Researcher: The target is an ACT domain-containing protein from Nitrososphaerota, with this sequence: MRVRLTLGLVDRPGTLLNVLEQIAMHGGNIISIIHNRDRITAGYVPVSINVEFPSLGHLEKAKIGIESIGVPVMEAETLEKKVETLLMVGHLDINLTTATLQGMGAKVVGLSLIGSPATPCLKLVIETPLEKRQQLIKSLEKLAESYGCLLIREEES

The starting design is a minibinder of 63 residues: MSKAGRRMSRRARRRRYGKRVKKMVMKHMRKLLRAQGIELTPAVEREVDELAEEVASEFMKPR

Folding the sequences together gives this model.
């Protein structure tokens, strides 16, 4: 599972080494590092590290380890994505729903309104970064509850 | 011993899930109709069944 980590490093000796150690300790295989020392902003240098982890669990442990040594993980973007079909049965604001999904890092790749005016059903096909999926599902459940909609997801295998 | 004898096939699991989805959808659609004051006549019930089947069929397809 390939991941791009974006870190806020203070330009101090040994900080990057400590981060790489945390990554390696949690099973990360480092592919590349982009460290632009020519661009210093507000006392930190952005560093992008491409890493391959065995699982999402290893990534989460590595993030915790990096943060425990005082380095903020500004972003962790996986190349691993899940495409899922969702249905919401009921009346809802389609524009707000899709905007909420996109704000949470999902890409709406399909959208259909099916059913009748009295029993509308919104079919969504979404592409979600693997690390954001659980939080997105929780938020969708809360959104569906607020509209009085039934949320239907693909069965977990 | 065969795989079919030890566990449900992927096709059978999808069908079982689809039936469960249909049941949930029909219950919810009836709730929505009642909340709008719409009488559940035989014609309305048939429309609910057809729509719920359409929704459920989305999860019966192989991947």
């Amino acid at each position: 599972m390939r991941v791009r980590l974006t870190l806020g490093l203070v330009d101090r000796p040994g900080t990057l080494l400590n981060v790489l150690e945390q990554i390696a300790m949690h099973g990360g295989n480092i592919i590349s590092i982009i460290h632009n020392r020519d661009r210093i902003t507000a006392g930190y240098v952005p560093v992008s590290i491409n890493v391959e982890f065995p699982s999402l669990g290893h990534l989460e442990k590595a993030k915790i380890g990096i943060e425990s040594i005082g380095v903020p993980v500004m972003e962790a973007e996986t190349l691993e994505k899940k495409v899922e079909t969702l249905l919401m049965v009921g009346h809802l604001d389609i524009n707000l729903t899709t905007a909420t999904l996109q704000g949470m890092g999902a890409k709406v790749v399909g959208l259909s309104l099916i059913g009748s005016p009295a029993t509308p059903c919104l079919k969504l096909v979404i592409e979600t970064p693997l690390e954001k999926r659980q939080q997105l599902i929780k938020s969708l459940e809360k959104l569906a509850e607020s509209y009085g909609c039934l949320l239907i997801r693909e069965e977990e295998s | 011993m065969s795989k079919a004898g030890r566990r449900m096939s992927r096709r059978a699991r999808r069908r079982r899930y689809g039936k469960r989805v249909k049941k949930m959808v029909m219950k919810h659609m009836r709730k929505l109709l009642r909340a709008q004051g719409i009488e559940l006549t035989p014609a309305v019930e048939r429309e609910v069944d057809e729509l719920a089947e359409e929704v459920a069929s989305e999860f019966m397809k192989p991947r």

How does it sit on the target?

Modeller: All structures and outcomes here are computed, and none is measured. Two binder helices lie across the target's strands and adjoining loops. On helix 1, Y17, H28 and Q36 hydrogen-bond to the target backbone, while V21, V25, M29, L32 and L33 cover target I152, V89 and T119. On helix 2, L51 meets target G115, and V55, E58 and F59 gather around target L87. Binder E58 and R63 form salt bridges with target K123 and E154, respectively.

Researcher: Each trial is compared with the parent, the best design so far. What does H28->L do in helix 1?

Modeller: Predicted binding is greatly reduced. The histidine hydrogen-bonds to the backbone of target V89, G148 and L150, and with leucine no reliable placement emerges. Leucine's side chain cannot make those bonds, which probably leaves polar backbone groups without a partner.

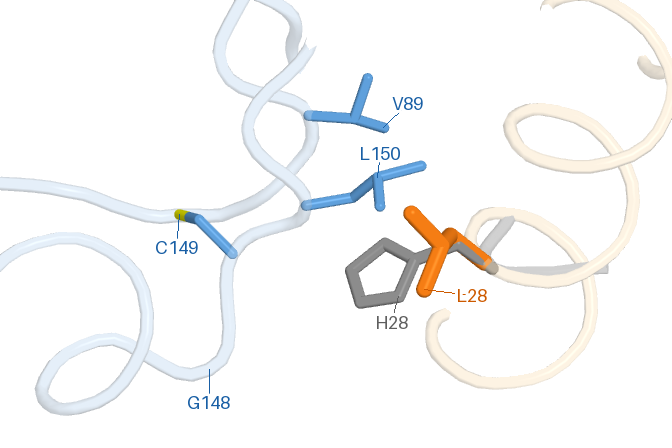
H28->L overlaid on the parent's pose, with the old side chain gray, the new one orange, and target V89, G148, C149 and L150 blue. Dashes in these pictures mark polar contacts in a single prediction; some don't hold up in repeat predictions, and the text doesn't count them.

Researcher: And E58->L, in helix 2?

Modeller: The modelled interaction gets stronger, and this becomes the parent. Glutamate touches target T85 and L87 and pairs with K123; leucine keeps only a contact with K123. Elsewhere, binder M24 reaches target I152 and binder L32 reaches target G90. A nonpolar side chain may suit the lysine's hydrocarbon stem, and a surface salt bridge is often worth little.

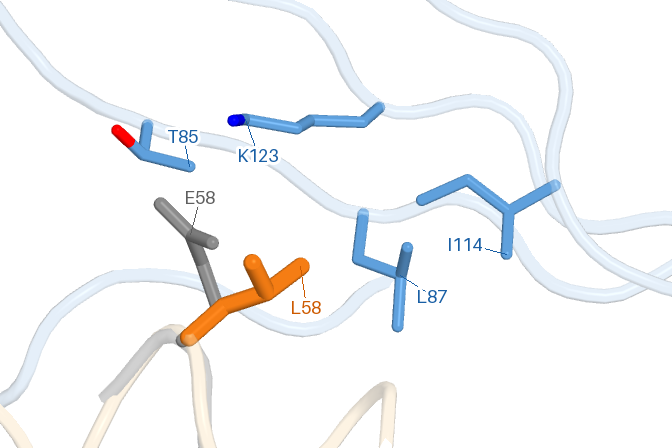
E58->L beside target T85, L87, I114 and K123.

Researcher: What about Q36->W, late in helix 1?

Modeller: It makes the modelled interaction much weaker. Glutamine rests against target A118 and bonds to its backbone, whereas the variant has no dependable pose. The bulky indole probably cannot reproduce that fit against the loop.

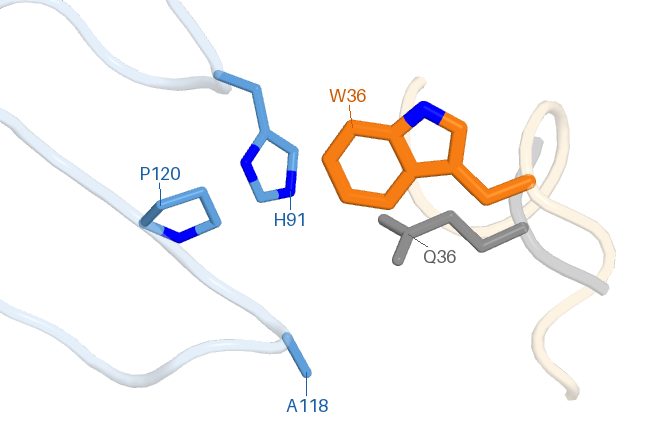
Q36->W with target H91, A118 and P120.

Researcher: How does E54->R fare in helix 2?

Modeller: Predicted binding drops sharply. The glutamate only grazes target I114, yet with arginine the binder cannot be placed with confidence. So faint a contact does not explain the loss.

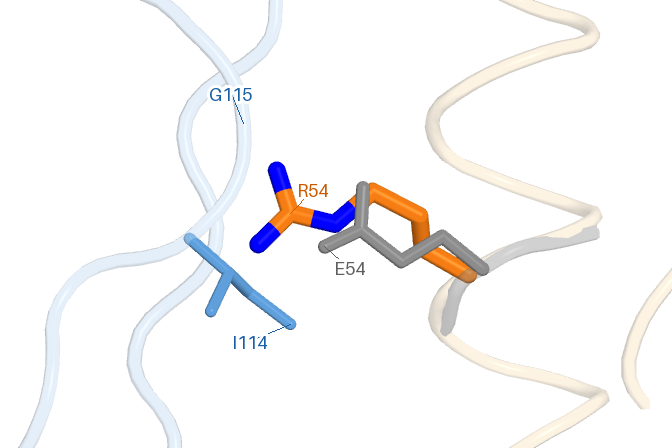
E54->R near target I114 and G115.

Researcher: Take L58->E + F59->M, on the same helix.

Modeller: Together they reduce predicted binding. Glutamate restores the salt bridge to target K123. Methionine keeps the ring's contacts with target L87, I152 and E154, trading R153 for T85, while binder L32 loses target G90 and T119. Since this trial also undoes a favorable substitution, methionine's own effect is unclear.

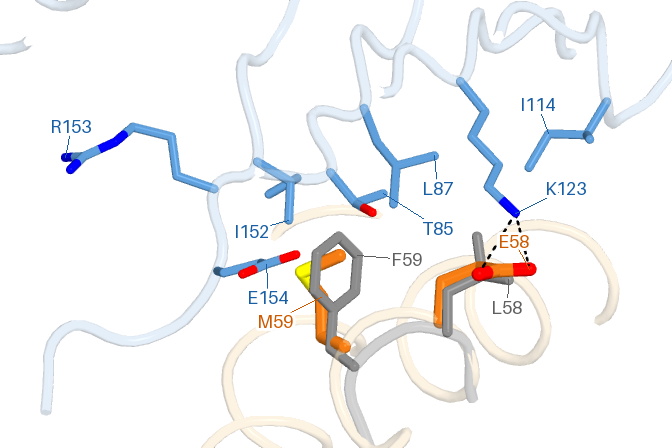
L58->E + F59->M among target T85, L87, K123, I152 and E154.

Researcher: Back in helix 1, what comes of L32->V?

Modeller: A much weaker modelled interaction. Leucine spans target V89, G90 and T119, and valine yields no convincing complex. Shorter, and branched next to the backbone, it may fail to reach across this patch, and it is less suited to a helix.

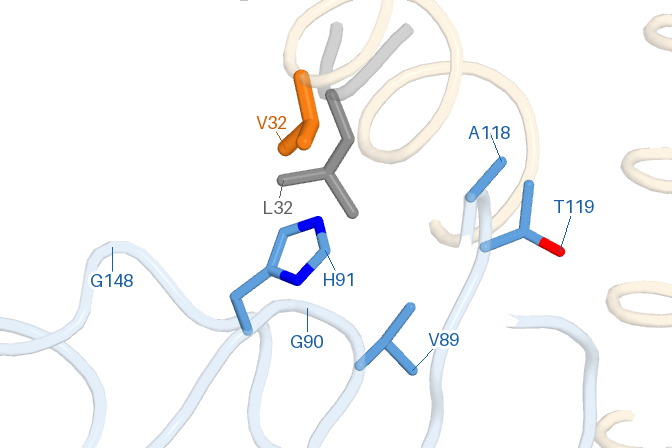
L32->V facing target V89, G90 and T119.

Researcher: And M24->Q, two turns earlier?

Modeller: Predicted binding is essentially unchanged, so the parent keeps methionine. Both side chains lie against target I152, suggesting that a flexible chain of similar length serves here even with a polar tip.

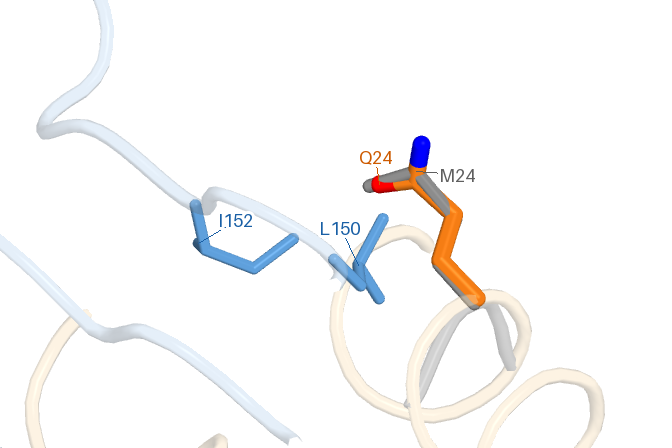
M24->Q beside target L150 and I152.

Researcher: What does L32->I do?

Modeller: The modelled interaction weakens. Isoleucine holds target V89 and T119 but misses G90. Binder Q36 gains a hydrogen bond to target H91 and loses its packing against A118. As isoleucine and leucine are the same size, shape seems to matter, with early branching a possible handicap shared with valine.

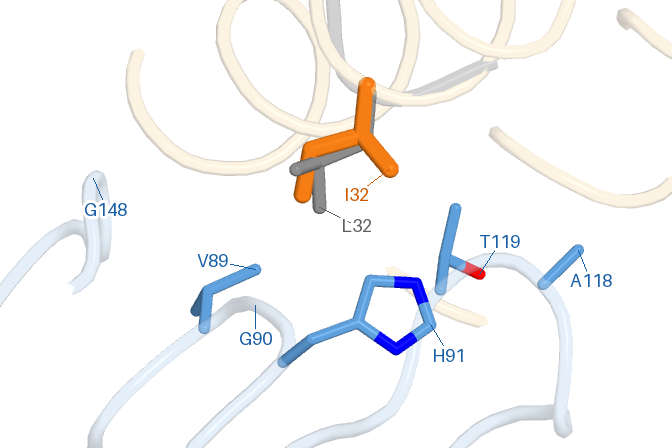
L32->I with target V89, G90, H91, A118 and T119.

Researcher: How about Y17->F, also in helix 1?

Modeller: Predicted binding is improved, and F17 joins L58 in the parent. Removing the hydroxyl costs the hydrogen bond to the backbone of target R153, and the ring leaves E154 but stays against E155. Binder R20 gains a salt bridge to target E155. Binder L58 now rests on target I114 and makes a backbone hydrogen bond with K123, while binder F59 loses target R153 and E154. The benefit may come from this wider resettling.

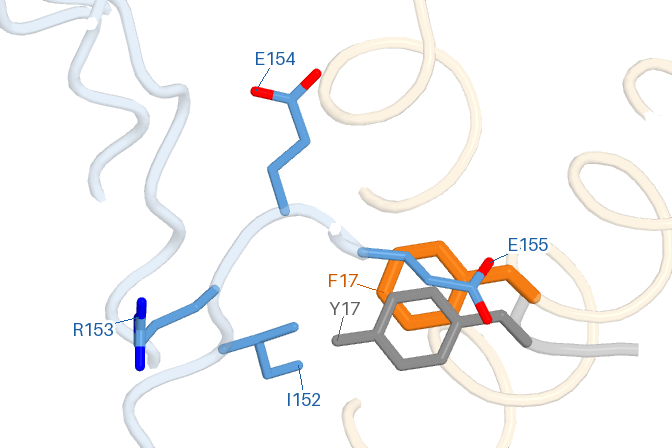
Y17->F alongside target I152, R153, E154 and E155.

Researcher: What of M29->I + V55->A, one in each helix?

Modeller: The pair leaves predicted binding about the same and is not carried forward. Isoleucine touches target T119 as methionine does. Alanine keeps target C121 but gives up L87 and I114, while binder L51 picks up I114 and C121. That neighbor may compensate, though the two substitutions cannot be judged separately.

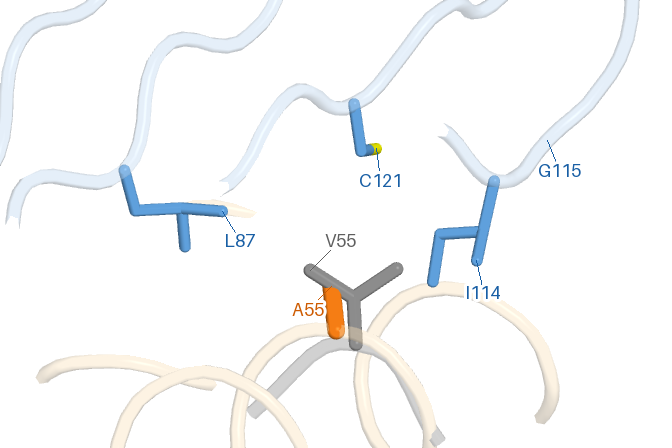
V55->A with target L87, I114, G115 and C121.

Researcher: And F17->N?

Modeller: The modelled interaction becomes far weaker. Phenylalanine lies against target E155, and with asparagine there is no trustworthy pose. A small amide presumably lacks the ring's broad packing surface, and it also favors helices less.

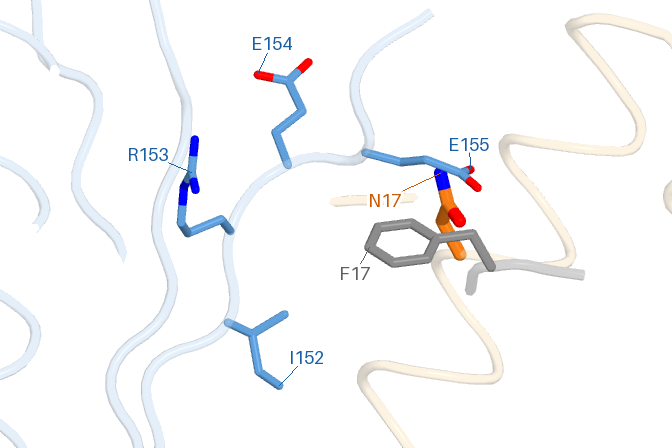
F17->N overlaid on the parent's pose, near target I152 through E155.

Researcher: What happens with F17->R + R63->K, which includes the binder's tail?

Modeller: Predicted binding falls steeply, with no well-defined complex. In the parent, besides the ring's contact with target E155, binder R63 hydrogen-bonds to target T85 and the V83 backbone, touches V125 and pairs with E154. Lysine keeps the charge but lacks arginine's fan of hydrogen-bond donors. Either substitution, or both, could be responsible.

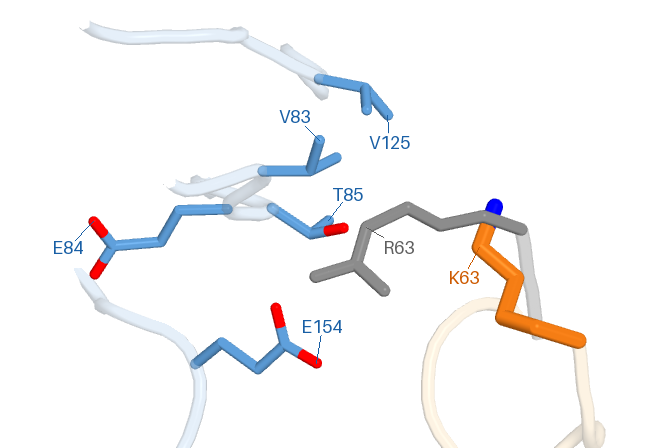
R63->K overlaid on the parent's pose, with target V83, T85, V125 and E154.

Researcher: And F17->H?

Modeller: Predicted binding is reduced. Histidine keeps the contact with target E155 and even adds a hydrogen bond to it. Taken with tyrosine and asparagine, this suggests that a nonpolar ring is worth more here than hydrogen bonding.

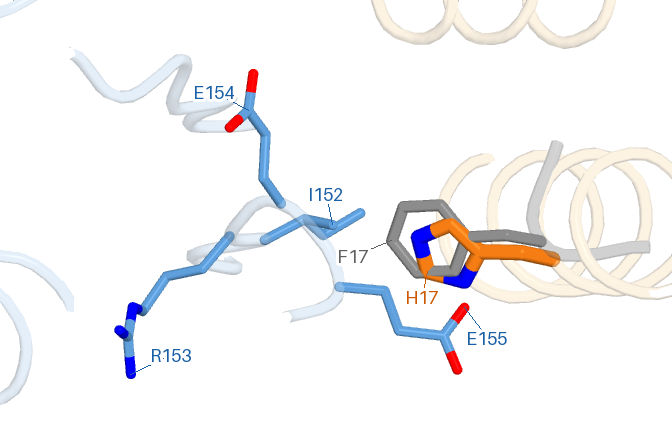
F17->H beside target I152 through E155.

Researcher: In helix 2, what does F59->A do?

Modeller: It weakens the modelled interaction. The ring covers target T85, L86, L87 and I152; without it, the binder shifts and A59 makes a backbone-to-backbone hydrogen bond with target E155. Binder E47 gains a bond to target S116, but the salt bridge from binder R20 disappears. The new contacts apparently cannot replace the ring's coverage of the strands.

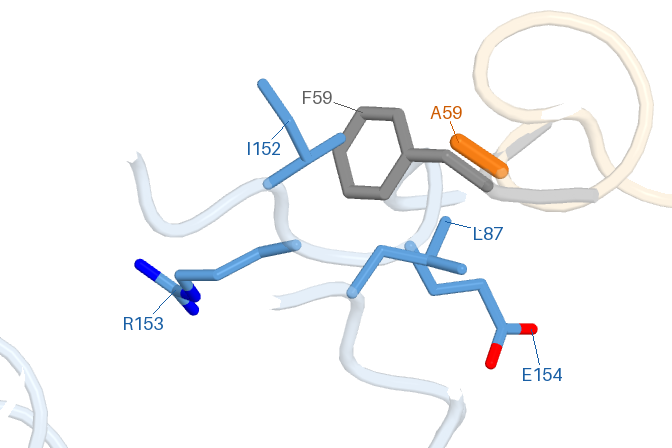
F59->A with the parent overlaid on the new pose, near target L87, I152, R153 and E154.

Researcher: How does H28->F + L32->F turn out?

Modeller: Predicted binding is much reduced. F28 still lies against target V89, C149 and L150, but the hydrogen bonds to the V89 and G148 backbone are gone. F32 keeps target G90 and exchanges T119 for H91 and P120, and binder Q36 loses its bond to target A118. The missing hydrogen bonds are a plausible cause, though neither ring can be blamed alone.

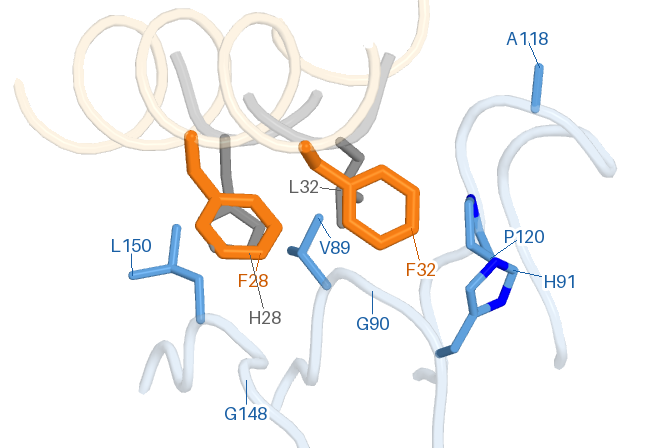
H28->F + L32->F among target V89, G90, H91, P120, G148 and L150.

Researcher: What about L33->S, in helix 1?

Modeller: The modelled interaction is far weaker. Leucine leans on target T119, and the serine variant finds no reliable position. Serine probably removes nonpolar cover from that loop and may also loosen the helix.

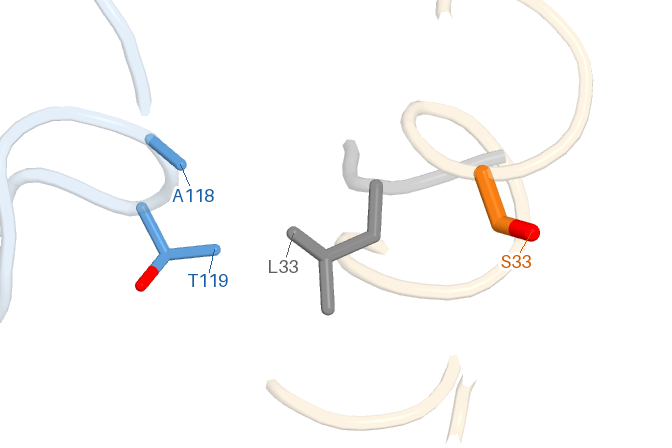
L33->S overlaid on the parent's pose, beside target A118 and T119.

Researcher: And F59->K?

Modeller: There is a large reduction in predicted binding. The ring's seat on target T85, L86, L87 and I152 gives way to an uncertain placement. Burying a charge on this mostly nonpolar patch is likely to be costly.

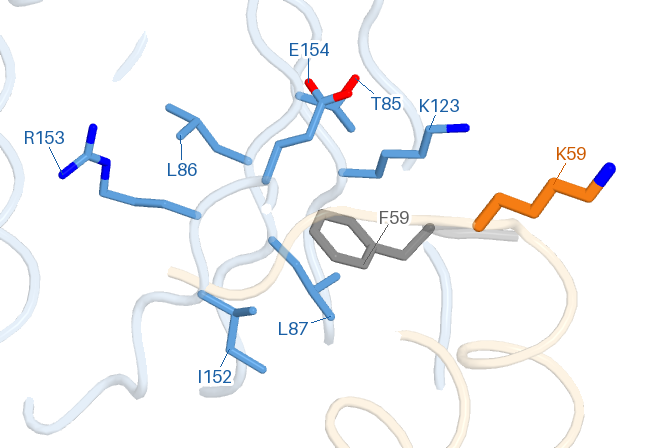
F59->K overlaid on the parent's pose, with target T85, L86, L87, K123 and I152.

Researcher: What does R7->A + H28->Q do, both in helix 1?

Modeller: The modelled interaction gets stronger, and both enter the parent. Position 7 has no persistent target contact before or after. Glutamine preserves the hydrogen bonds to the backbone of target V89 and G148 and the packing against V89 and L150, dropping C149. Binder F17 and F59 both gain target E154. A flexible amide may meet the backbone more comfortably, but alanine could help by stabilizing the helix, so the credit belongs to the pair.

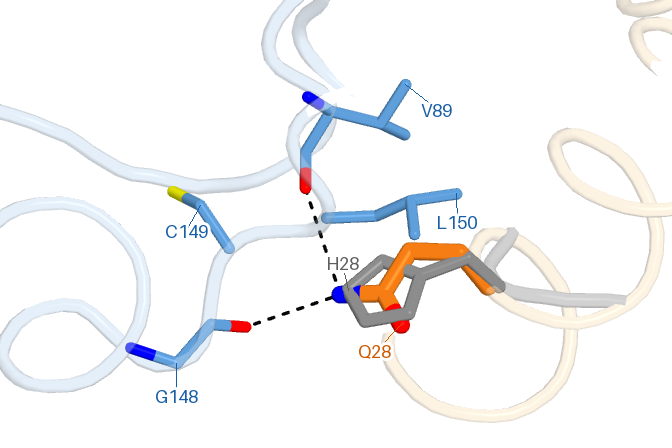
H28->Q with target V89, G148, C149 and L150.

Researcher: And R13->E, in the same helix?

Modeller: Predicted binding is reduced. Arginine just brushes target E155, glutamate makes no lasting contact, and binder F17 loses target E154. Repulsion from this acidic stretch of the target is a reasonable guess.

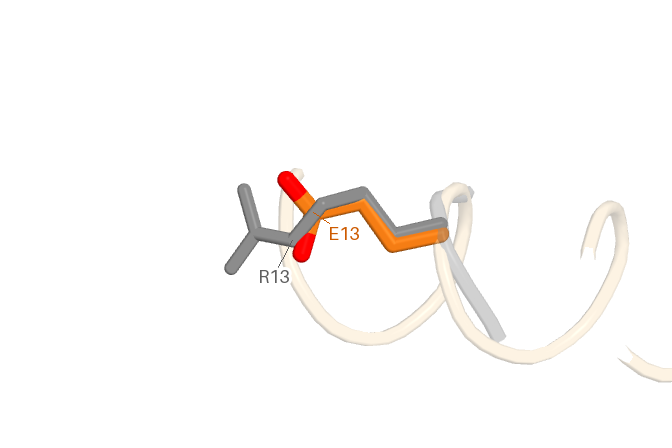
R13->E, with no target residue close enough to be drawn.

Researcher: Which design is best overall?

Modeller: The one carrying R7->A + Y17->F + H28->Q + E58->L. Its predicted binding is greatly improved over the start, and its interface is modelled with confidence. Its sequence is: MSKAGRAMSRRARRRRFGKRVKKMVMKQMRKLLRAQGIELTPAVEREVDELAEEVASLFMKPR

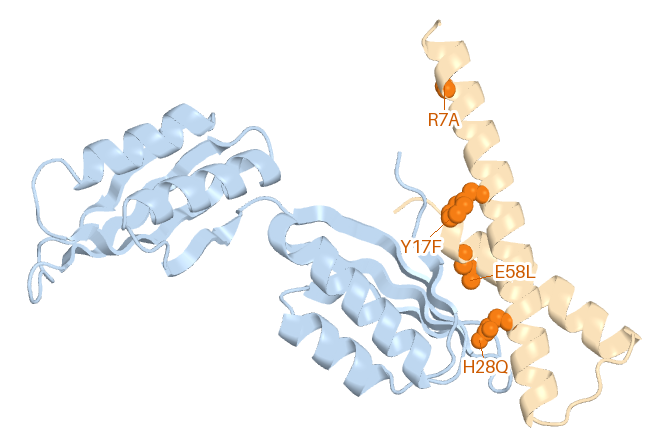
The whole final complex, with the target pale blue, the binder pale orange, and side chains that differ from the start as orange spheres.

Researcher: So what does this target want from a binder?

Modeller: The predictions favor nonpolar side chains over the target's strands and hydrogen bonds to its exposed backbone. On the binder, that means phenylalanine at 59 over target L87 and I152, phenylalanine at 17 against E155, and leucine at 58 beside I114 and K123. Leucines at 32 and 33 cover target T119. Binder position 28 does best with a hydrogen-bonding side chain, glutamine or histidine, for the backbone of target V89 and G148, and glutamine at 36 serves A118 likewise. Binder R13, R20 and R63 face the acidic target E154 and E155, though only R13 is tested alone.

Binder position 24 accepts glutamine, and 29 and 55 accept isoleucine and alanine together. The predictions disfavor nonpolar replacements at 28, early branching at 32, serine at 33, tryptophan at 36, polar residues at 17, a small or charged residue at 59, glutamate at 13 and arginine at 54.